# Reading an antibody interface on a bacterial KTSC domain

How does an antibody grip a surface that mixes charged, polar and greasy side chains? Covering nonpolar groups is favorable, but any charge stripped of its water needs a new partner. Our target, a bacterial KTSC domain-containing protein, poses this problem across a patch of helices and loops.

Target sequence: MYMNRIPVSSSNLASVGYDPGTQSLEVEFLHGGIYRYSGVPSSIYDGLMAADSHGTYFDRYVKKAGYSYQKIR

Starting antibody Fv: VH: EVQLVQSGAEVKKPGASVKVSCKASGYSITFNIIHWVRQAPGQGLEWIGGIMALDGTTKYRRKFQGRVTMTADTSTSTVYMELSSLRSEDTAVYYCTRLRILQGHPVLAYWGQGTLVTVSS VL: DVQVTQSPSSLSASVGDRVTITCRSSQSVLSSNGRNYLSWYLHKPGKAPQLLIYGISNRASGVPDRFSGSGSGTDFTLTISSLQPEDFATYYCLQTTYKTKTFGQGTKVEIK

A model of the two together, with the target as the first chain:
């Protein structure tokens, strides 16, 4: 189960990956750690990648949205 | 499969406004990013602007700034584009389209059927 | 604003011909994530536009492999290796790197 993460320009996030088949969002942080969020709709991933601030969008619509997650590295 | 269904054709006089709707069929538009593109007769495709339906954040092409307003009603899964102070050169087919991120690339992946707006005296 | 210019504005070709359409952007389409946000669309009268190519060279799902894209920097090419009757259309490139999105003016492909 390997996900291709895309680098992003952010003060907090290093890269973001998404698998629409499993609805899994992977987020790598600049200061370490990779987290996998479950049940994330593709529209959230689209918004995250399209947002002016990836970090602000992630905090508001992923982190604080209550998705189940696990640290995977 | 995503379907975007637009409101029907409109005929308007110069100086009037038009409001075109774009409804997501069978799902919530809440987290969608919707763009609007038009094609005037004999012309190419022209990007007008876009809206993040969740929070109403918009970006408009400069030439439309001040005349276009995009809004979203997430309770009805519908976005709207209103164009005011209509001129004959605003006669066009207007499309809504959903922006997707494919392998990290923003693309206009799903399109409504188009709405003909005719501006004539 | 980024200007995007296509060439030619129109062309006539026969079934089986190789067709090449060029697209030039006034600014690089390379985004901060290392990807080129240049895509190609097909538009037929009475139908909605259809995505063909994204990221310069990636075919969208269901797009025949006779369609290919190439380019770098500010210069891009769409190639149809063997034109088919259903390929009559106007073709547009689009940059989505900047907040203002810009289509090329279009290239109309007509059968001779």
């Amino acid at each position: 189960m390997y996900m291709n993460r895309i680098p992003v320009s952010s003060s907090n996030l290093a890269s973001v990956g998404y698998d629409p088949g499993t609805q899994s969002l992977e987020v790598e942080f600049l200061h370490g750690g990779i987290y996998r969020y479950s049940g994330v709709p593709s529209s959230i991933y689209d918004g995250l990648m399209a947002a002016d601030s990836h970090g602000t969008y992630f905090d508001r619509y992923v982190k604080k949205a209550g998705y189940s997650y696990q640290k995977i590295r | 499969e995503v379907q975007l269904v637009q409101s029907g054709a409109e005929v308007k006089k110069p100086g009037a406004s038009v409001k075109v709707s774009c409804k997501a069929s069978g799902y919530s538009i809440t987290f969608n990013i919707i763009h609007w593109v038009r094609q005037a007769p004999g012309q190419g495709l022209e990007w007008i602007g876009g809206i993040m339906a969740l929070d109403g954040t918009t970006k408009y092409r400069r030439k439309f700034q001040g005349r276009v307003t995009m809004t979203a009603d997430t309770s009805t899964s519908t976005v709207y584009m209103e164009l005011s102070s209509l001129r004959s050169e605003d006669t066009a087919v207007y499309y809504c389209t959903r922006l997707r991120i494919l392998q990290g690339h923003p693309v206009l992946a799903y399109w409504g059927q188009g709405t003909l707006v005719t501006v004539s005296s | 604003d980024v200007q995007v210019t296509q060439s030619p504005s129109s062309l006539s070709a026969s079934v089986g011909d190789r067709v090449t359409i060029t697209c030039r952007s006034s600014q690089s389409v390379l985004s901060s994530n290392g990807r080129n946000y240049l895509s190609w669309y097909l538009h037929k009268p009475g139908k909605a536009p259809q995505l063909l190519i994204y990221g310069i060279s990636n075919r969208a799902s269901g797009v025949p492999d006779r369609f290919s894209g190439s380019g770098s920097g500010t210069d891009f090419t769409l190639t149809i290796s063997s034109l088919q009757p259903e390929d009559f259309a106007t073709y547009y490139c689009l940059q989505t790197t900047y907040k203002t999105k810009t289509f090329g003016q279009g290239t109309k492909v007509e059968i001779k």

All structures here are predictions, and each effect on binding is computed from the modelled interface rather than measured. Numbering is sequential along each chain, and antibody residues are marked heavy or light. Each variant is built from and compared with the template, the best design so far.

## CDR-H3 and its neighbors

Q: What happens with valine in place of heavy Ile101, in CDR-H3?

A: Affinity is expected to stay about the same, so the template keeps isoleucine. Both residues rest against target Tyr45, Asp46 and Met49, and both hydrogen-bond to that aspartate through their backbone. Valine is one carbon smaller but still branched and nonpolar, which apparently suffices.

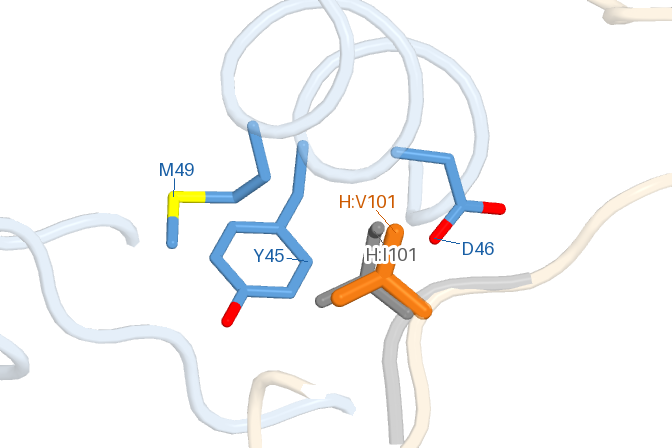
Valine (new, orange) in place of heavy Ile101 (old, gray), with target Tyr45, Asp46 and Met49 in blue. The close-ups each come from a single predicted structure, whose polar contacts are dashed; the description keeps to bonds found in a majority of the models.

Q: What about glutamine in place of heavy Phe31, valine in place of heavy Leu54, and tyrosines in place of heavy Arg98 and Arg100?

A: This combination is expected to reduce affinity sharply. In the template, heavy Phe31 of CDR-H1 covers target Ser43 and Ile44, heavy Leu54 of CDR-H2 meets target Tyr61, and both arginines form salt bridges with target Asp46. The variant cannot be placed reliably on the target. Losing both charges is a plausible cause, though four simultaneous mutations prevent a firm assignment.

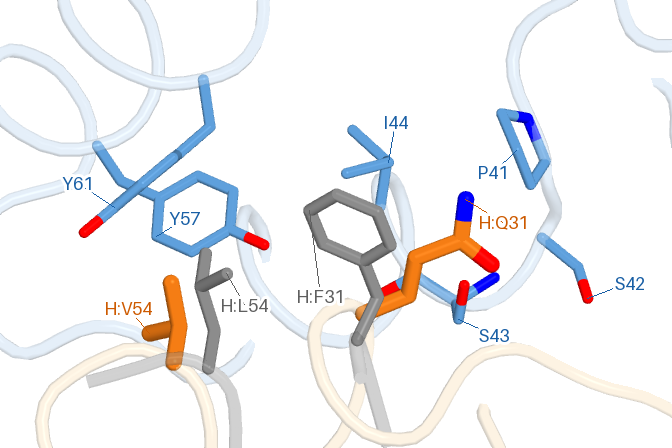
Glutamine in place of heavy Phe31 and valine in place of heavy Leu54, laid onto the template's pose, near target Ser43, Ile44, Tyr57 and Tyr61.

Q: How does histidine fare in place of heavy Arg100?

A: This one mutation is expected to reduce affinity greatly. Arginine both lies against target Asp46 and pairs with its charge, while the histidine variant has no dependable binding geometry. Shorter and mostly neutral, histidine probably supplies neither the reach nor the charge.

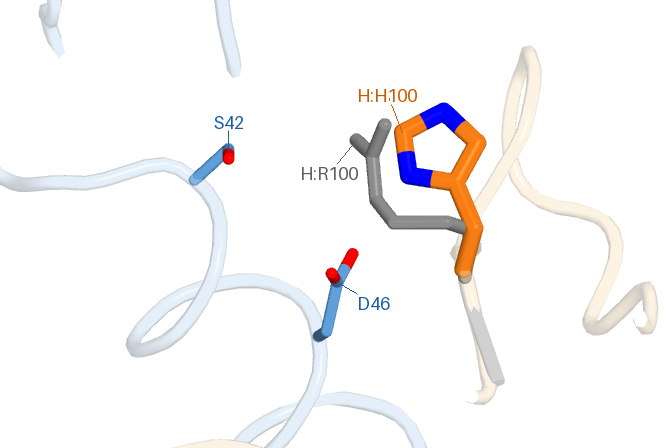
Histidine in place of heavy Arg100, laid onto the template's pose, with target Ser42 and Asp46.

Q: Suppose we put asparagine in place of heavy Ile101 and phenylalanine in place of heavy Gln103?

A: We expect much reduced affinity. Heavy Gln103 only grazes target Ile6, whereas the isoleucine sits against target Tyr45 and Met49. A polar amide may suit that greasy surface poorly, but the new complex is uncertain and neither mutation is isolated.

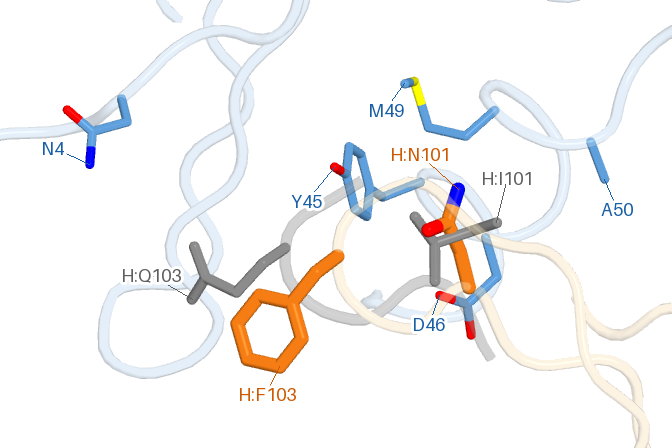
Asparagine in place of heavy Ile101 and phenylalanine in place of heavy Gln103, with target Asn4, Tyr45, Asp46 and Met49.

Q: What follows from phenylalanine in place of heavy Asp55, leucine in place of heavy Arg98, tryptophan in place of heavy Gly104, and leucine in place of light Arg35?

A: A large reduction in affinity is expected. In the template, heavy Arg98 pairs with target Asp46, and light Arg35 of CDR-L1 leans on target Ile6. Heavy Asp55 brushes target Tyr61, and heavy Gly104 skims target Ile6 and Tyr45. No trustworthy arrangement emerges for the variant. A lost salt bridge could be responsible, as could crowding where glycine has no side chain.

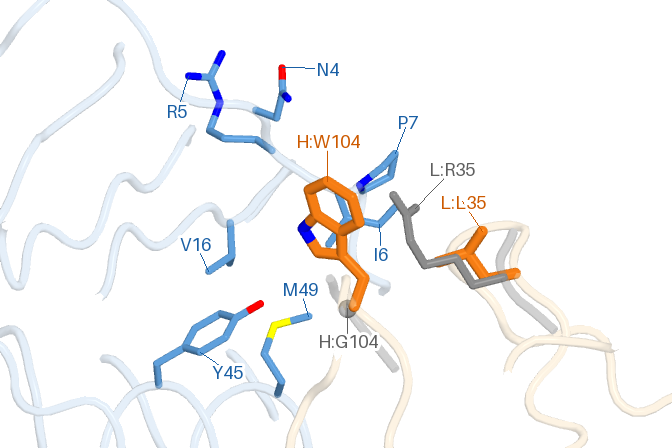
Tryptophan in place of heavy Gly104 and leucine in place of light Arg35, with target Ile6, Pro7, Tyr45 and Met49.

## Around CDR-H1

Q: What does asparagine do in place of heavy Ile33?

A: It is expected to reduce affinity steeply. Isoleucine makes only glancing contact with target Asp46, Gly47 and Ala50, yet the variant has no convincing fit. Such slight contacts hardly explain the result. Perhaps a nonpolar side chain here supports the neighboring loops.

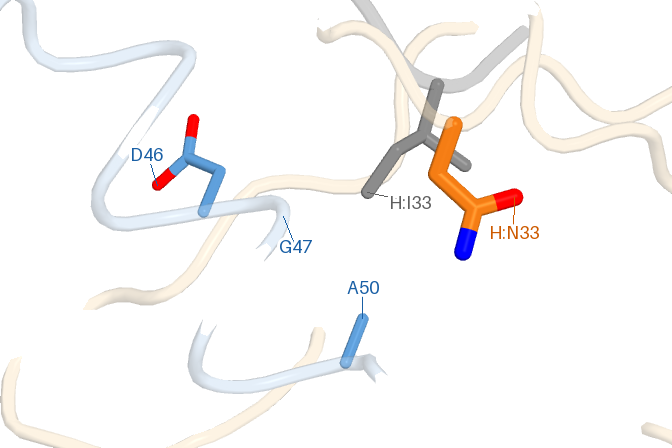
Asparagine in place of heavy Ile33, with target Asp46, Gly47 and Ala50.

Q: And phenylalanine in place of heavy Leu99, serine in place of heavy Arg100, arginine in place of heavy Ile101, and glutamate in place of light Lys99?

A: Together they are expected to reduce affinity severely. Heavy Leu99 scarcely reaches target Asp46, and light Lys99 has no lasting target contact. Suspicion therefore falls on the other two mutations, which remove a salt bridge to target Asp46 and replace a nonpolar contact with a charge. The variant's own contacts remain unresolved.

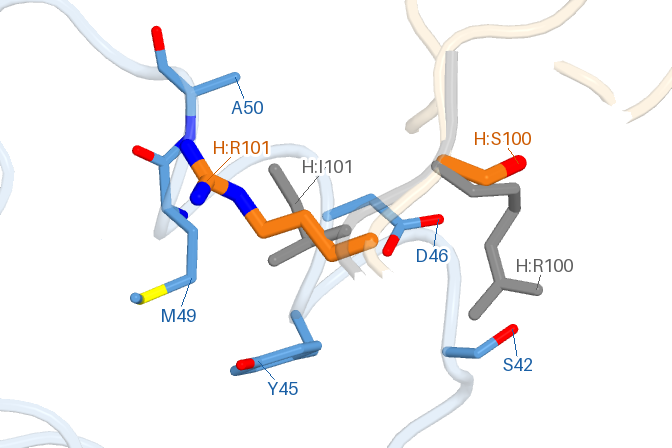
Arginine in place of heavy Ile101 and serine in place of heavy Arg100, laid onto the template's pose, with target Ser42, Tyr45, Asp46 and Met49.

Q: What should we expect from aspartate in place of heavy Asn32?

A: Predicted affinity falls a long way. Asparagine merely brushes target Ser43, and with aspartate the binding mode becomes uncertain. Since the two are nearly the same shape, charge is the likely issue: an added acid may be unwelcome near a site containing target Asp46, or may disturb the loop.

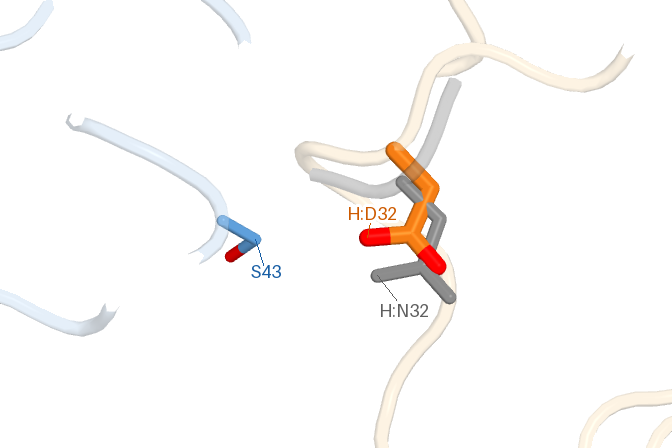
Aspartate in place of heavy Asn32, with target Ser43.

Q: What if tyrosine in place of heavy Phe31 accompanies asparagine in place of heavy Ile33?

A: The pair is expected to reduce affinity greatly. Tyrosine adds a hydroxyl to the ring that covers target Ser43 and Ile44, but no reliable model shows where it goes. The asparagine causes a large predicted loss alone, so we learn only that tyrosine does not rescue it.

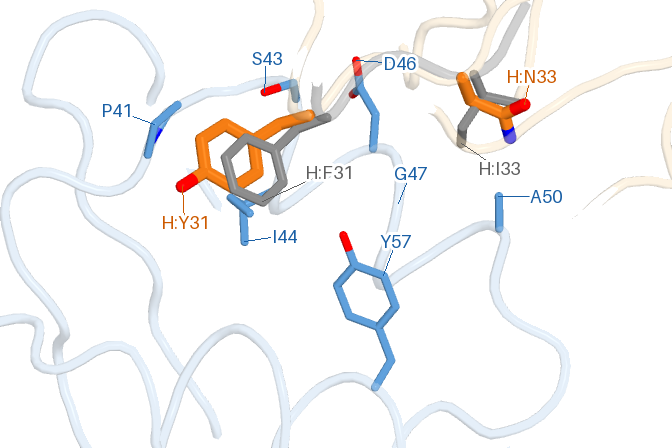
Tyrosine in place of heavy Phe31 and asparagine in place of heavy Ile33, with target Ser43, Ile44, Asp46 and Gly47.

## The light-chain loops and CDR-H3

Q: How about lysine in place of light Tyr98, in CDR-L3?

A: This mutation is expected to enhance affinity, and the variant becomes the template. Tyrosine has no consistent target contact, while lysine just reaches target Ala51 and Asp52. Its positive charge plausibly suits that acidic loop. Elsewhere, heavy Met52 of CDR-H2 gains contact with target Ala51.

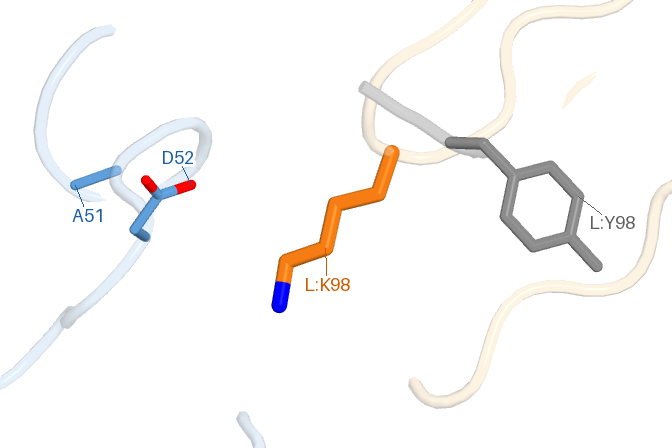
Lysine in place of light Tyr98, with target Ala51 and Asp52.

Q: What comes of serine in place of heavy Arg100, on its own?

A: Affinity is expected to be far lower. Serine cannot reproduce the salt bridge to target Asp46 or the long side chain lying against it, and the complex is no longer well defined. Taken with histidine, this suggests that the position needs length and positive charge.

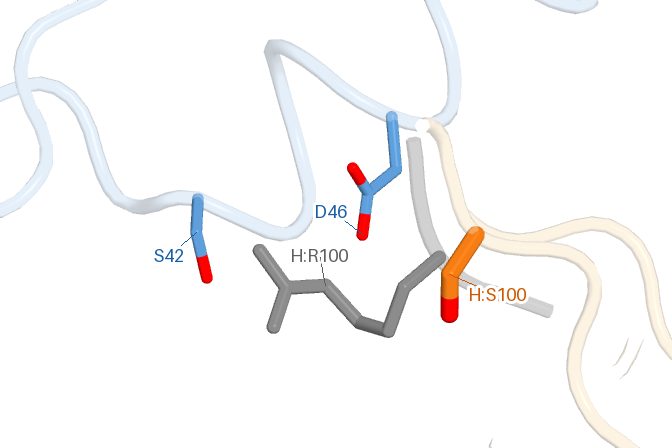
Serine in place of heavy Arg100, with target Ser42 and Asp46.

Q: Now take glutamines in place of heavy Asn32 and Ile101, tyrosine in place of heavy Leu99, and asparagine in place of light Lys98. What results?

A: The set is expected to reduce affinity sharply. Three of the replaced residues touch the target only lightly, but heavy Ile101 fits against target Tyr45, Asp46 and Met49. Polarity there is again a suspect, although the variant's placement is doubtful and the other mutations may contribute.

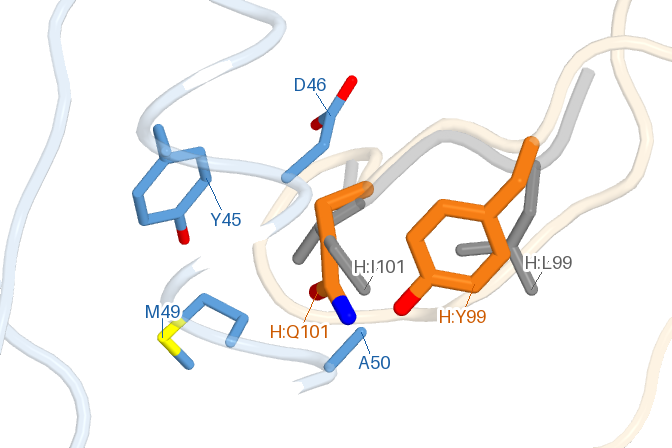
Glutamine in place of heavy Ile101 and tyrosine in place of heavy Leu99, with target Tyr45, Asp46, Met49 and Ala50.

Q: What is the effect of threonine in place of light Ile56, in CDR-L2?

A: Expected affinity is essentially unchanged, and the template stays as it is. Neither residue holds a steady contact with the target, which probably explains why added polarity is tolerated here.

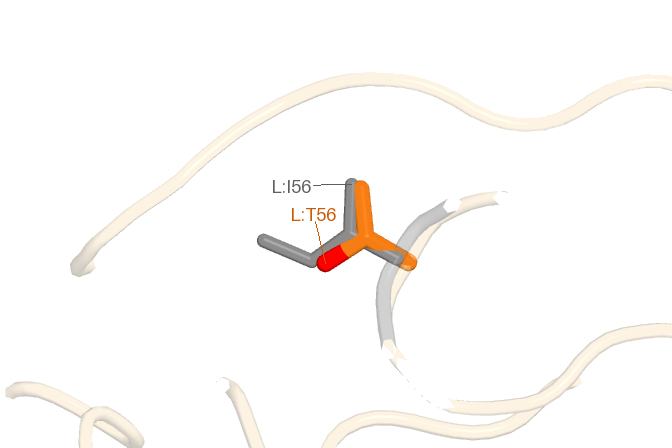
Threonine in place of light Ile56, with no target residue close enough to be drawn.

Q: And arginine alone in place of heavy Ile101?

A: We expect it to reduce affinity drastically. A long, charged side chain replaces a compact one beside target Tyr45 and Met49, and no credible fit results. Even with target Asp46 adjacent, this position appears to favor a nonpolar shape over another positive charge.

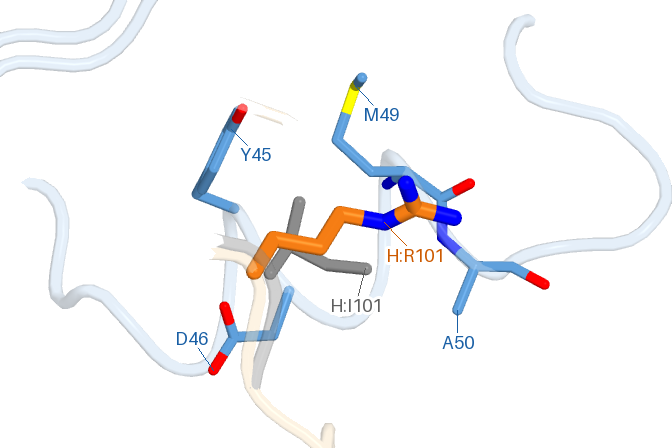
Arginine in place of heavy Ile101, laid onto the template's pose, with target Tyr45, Asp46, Met49 and Ala50.

## Across the heavy-chain loops

Q: What happens with leucine in place of heavy Ile33 and valine in place of heavy Leu54?

A: The pair is expected to enhance affinity greatly, and both enter the template. Heavy Ile33 by now rests on target Asp46, and leucine extends that contact to target Gly47. Valine keeps the contact with target Tyr61, while heavy Met52 gains target Tyr57. Reshaping these nonpolar side chains may let the surfaces settle closer, but neither mutation can take sole credit.

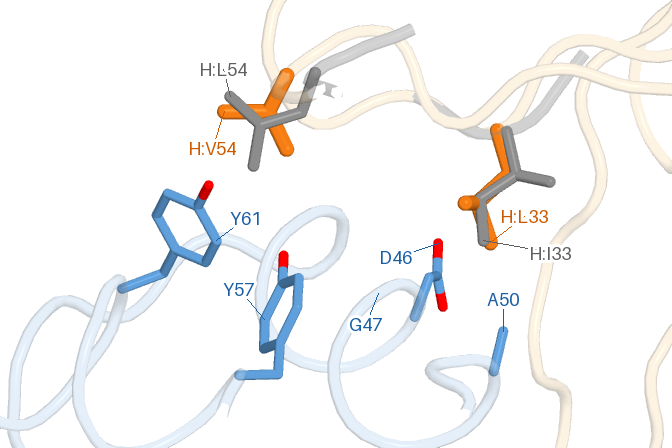
Leucine in place of heavy Ile33 and valine in place of heavy Leu54, with target Asp46, Gly47, Tyr57 and Tyr61.

Q: What about leucine in place of heavy Asn32, isoleucine in place of heavy Leu33, valine in place of heavy Ile101, and phenylalanine in place of heavy Pro106?

A: Enhanced affinity is expected, and all four are carried forward. Proline has no stable target contact, whereas phenylalanine lies against target Met49 and Ala50. Heavy Leu32 still only grazes target Ser43, heavy Ile33 keeps target Asp46 but no longer presses on Gly47, and heavy Val101 preserves its predecessor's contacts. Heavy Met52 also gains target Ala50, and light Asn33 gains target Pro7. The new ring on a nonpolar patch is an attractive explanation, though it is not tested alone.

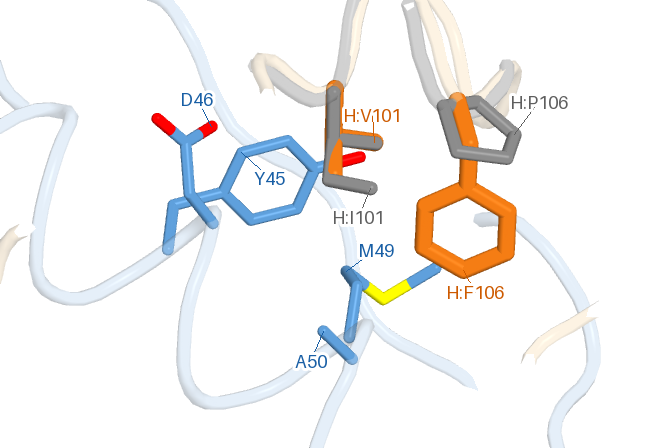
Valine in place of heavy Ile101 and phenylalanine in place of heavy Pro106, with target Tyr45, Asp46, Met49 and Ala50.

Q: Suppose we put leucine in place of heavy Met52, asparagines in place of heavy Lys59 and Leu99, and histidine in place of heavy Val101?

A: These mutations are expected to reduce affinity severely, so the template stands. In it, heavy Met52 spans target Ala50, Ala51 and Tyr57, heavy Lys59 forms a salt bridge with target Asp52, and heavy Val101 meets target Tyr45, Asp46 and Met49. Heavy Leu99 makes little contact. With no secure model of the variant, lost charge pairing and disrupted packing are both candidates.

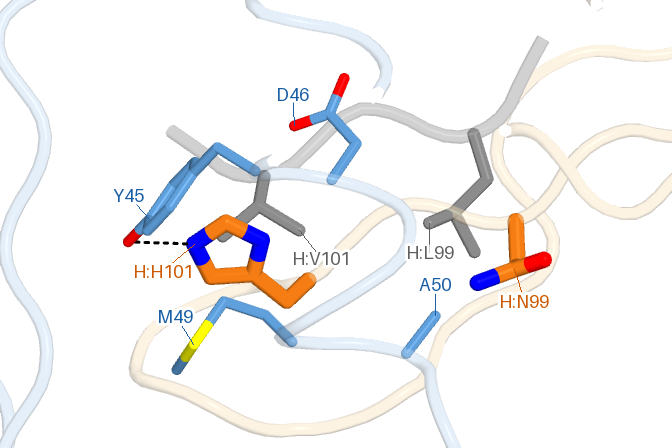
Histidine in place of heavy Val101 and asparagine in place of heavy Leu99, with target Tyr45, Asp46, Met49 and Ala50.

## The whole interface

The best design differs from the start by heavy Leu32, Val54, Val101 and Phe106, and light Lys98. Its interface is confidently modelled, and its predicted affinity is far higher.

Final sequence: VH: EVQLVQSGAEVKKPGASVKVSCKASGYSITFLIIHWVRQAPGQGLEWIGGIMAVDGTTKYRRKFQGRVTMTADTSTSTVYMELSSLRSEDTAVYYCTRLRVLQGHFVLAYWGQGTLVTVSS VL: DVQVTQSPSSLSASVGDRVTITCRSSQSVLSSNGRNYLSWYLHKPGKAPQLLIYGISNRASGVPDRFSGSGSGTDFTLTISSLQPEDFATYYCLQTTKKTKTFGQGTKVEIK

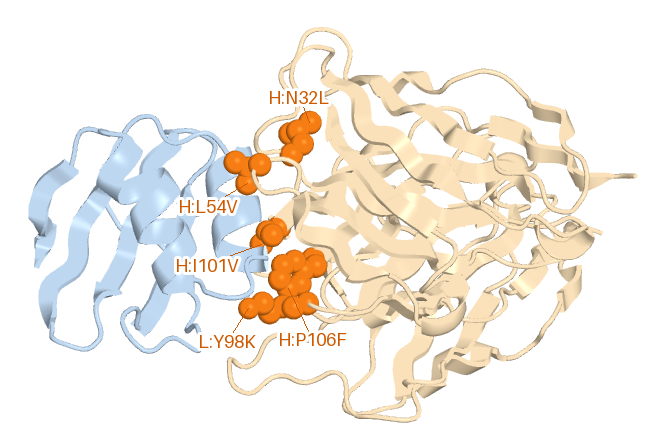
The final complex, with the target pale blue, the antibody pale orange, and side chains that differ from the start as orange spheres.

What does this target want from a binder? The predictions favor surrounding target Asp46 with partners: salt bridges from heavy Arg98 and Arg100, and a backbone hydrogen bond from heavy position 101. There, isoleucine or valine suits the neighboring target Tyr45 and Met49.

Around that center, the models favor nonpolar packing. Heavy Phe31 covers target Ser43, Ile44 and Tyr61, and heavy Phe106 covers target Met49 and Ala50. Heavy Met52 spans target Ala50, Ala51 and Tyr57, heavy Val54 meets target Tyr61, and isoleucine or leucine fills heavy position 33.

At the edges, they favor positive charge near target Asp52. Heavy Lys59 pairs with it, while light Lys98 hydrogen-bonds to target His54 and the backbone of target Ala51. Light Asn33 and Arg35 lie against target Ile6.

The predictions argue against shorter, neutral replacements for heavy Arg100, an acid at heavy position 32, a polar amide at heavy position 33, and arginine at heavy position 101. Other polar residues at that last position also look unfavorable, although they appear only alongside other mutations.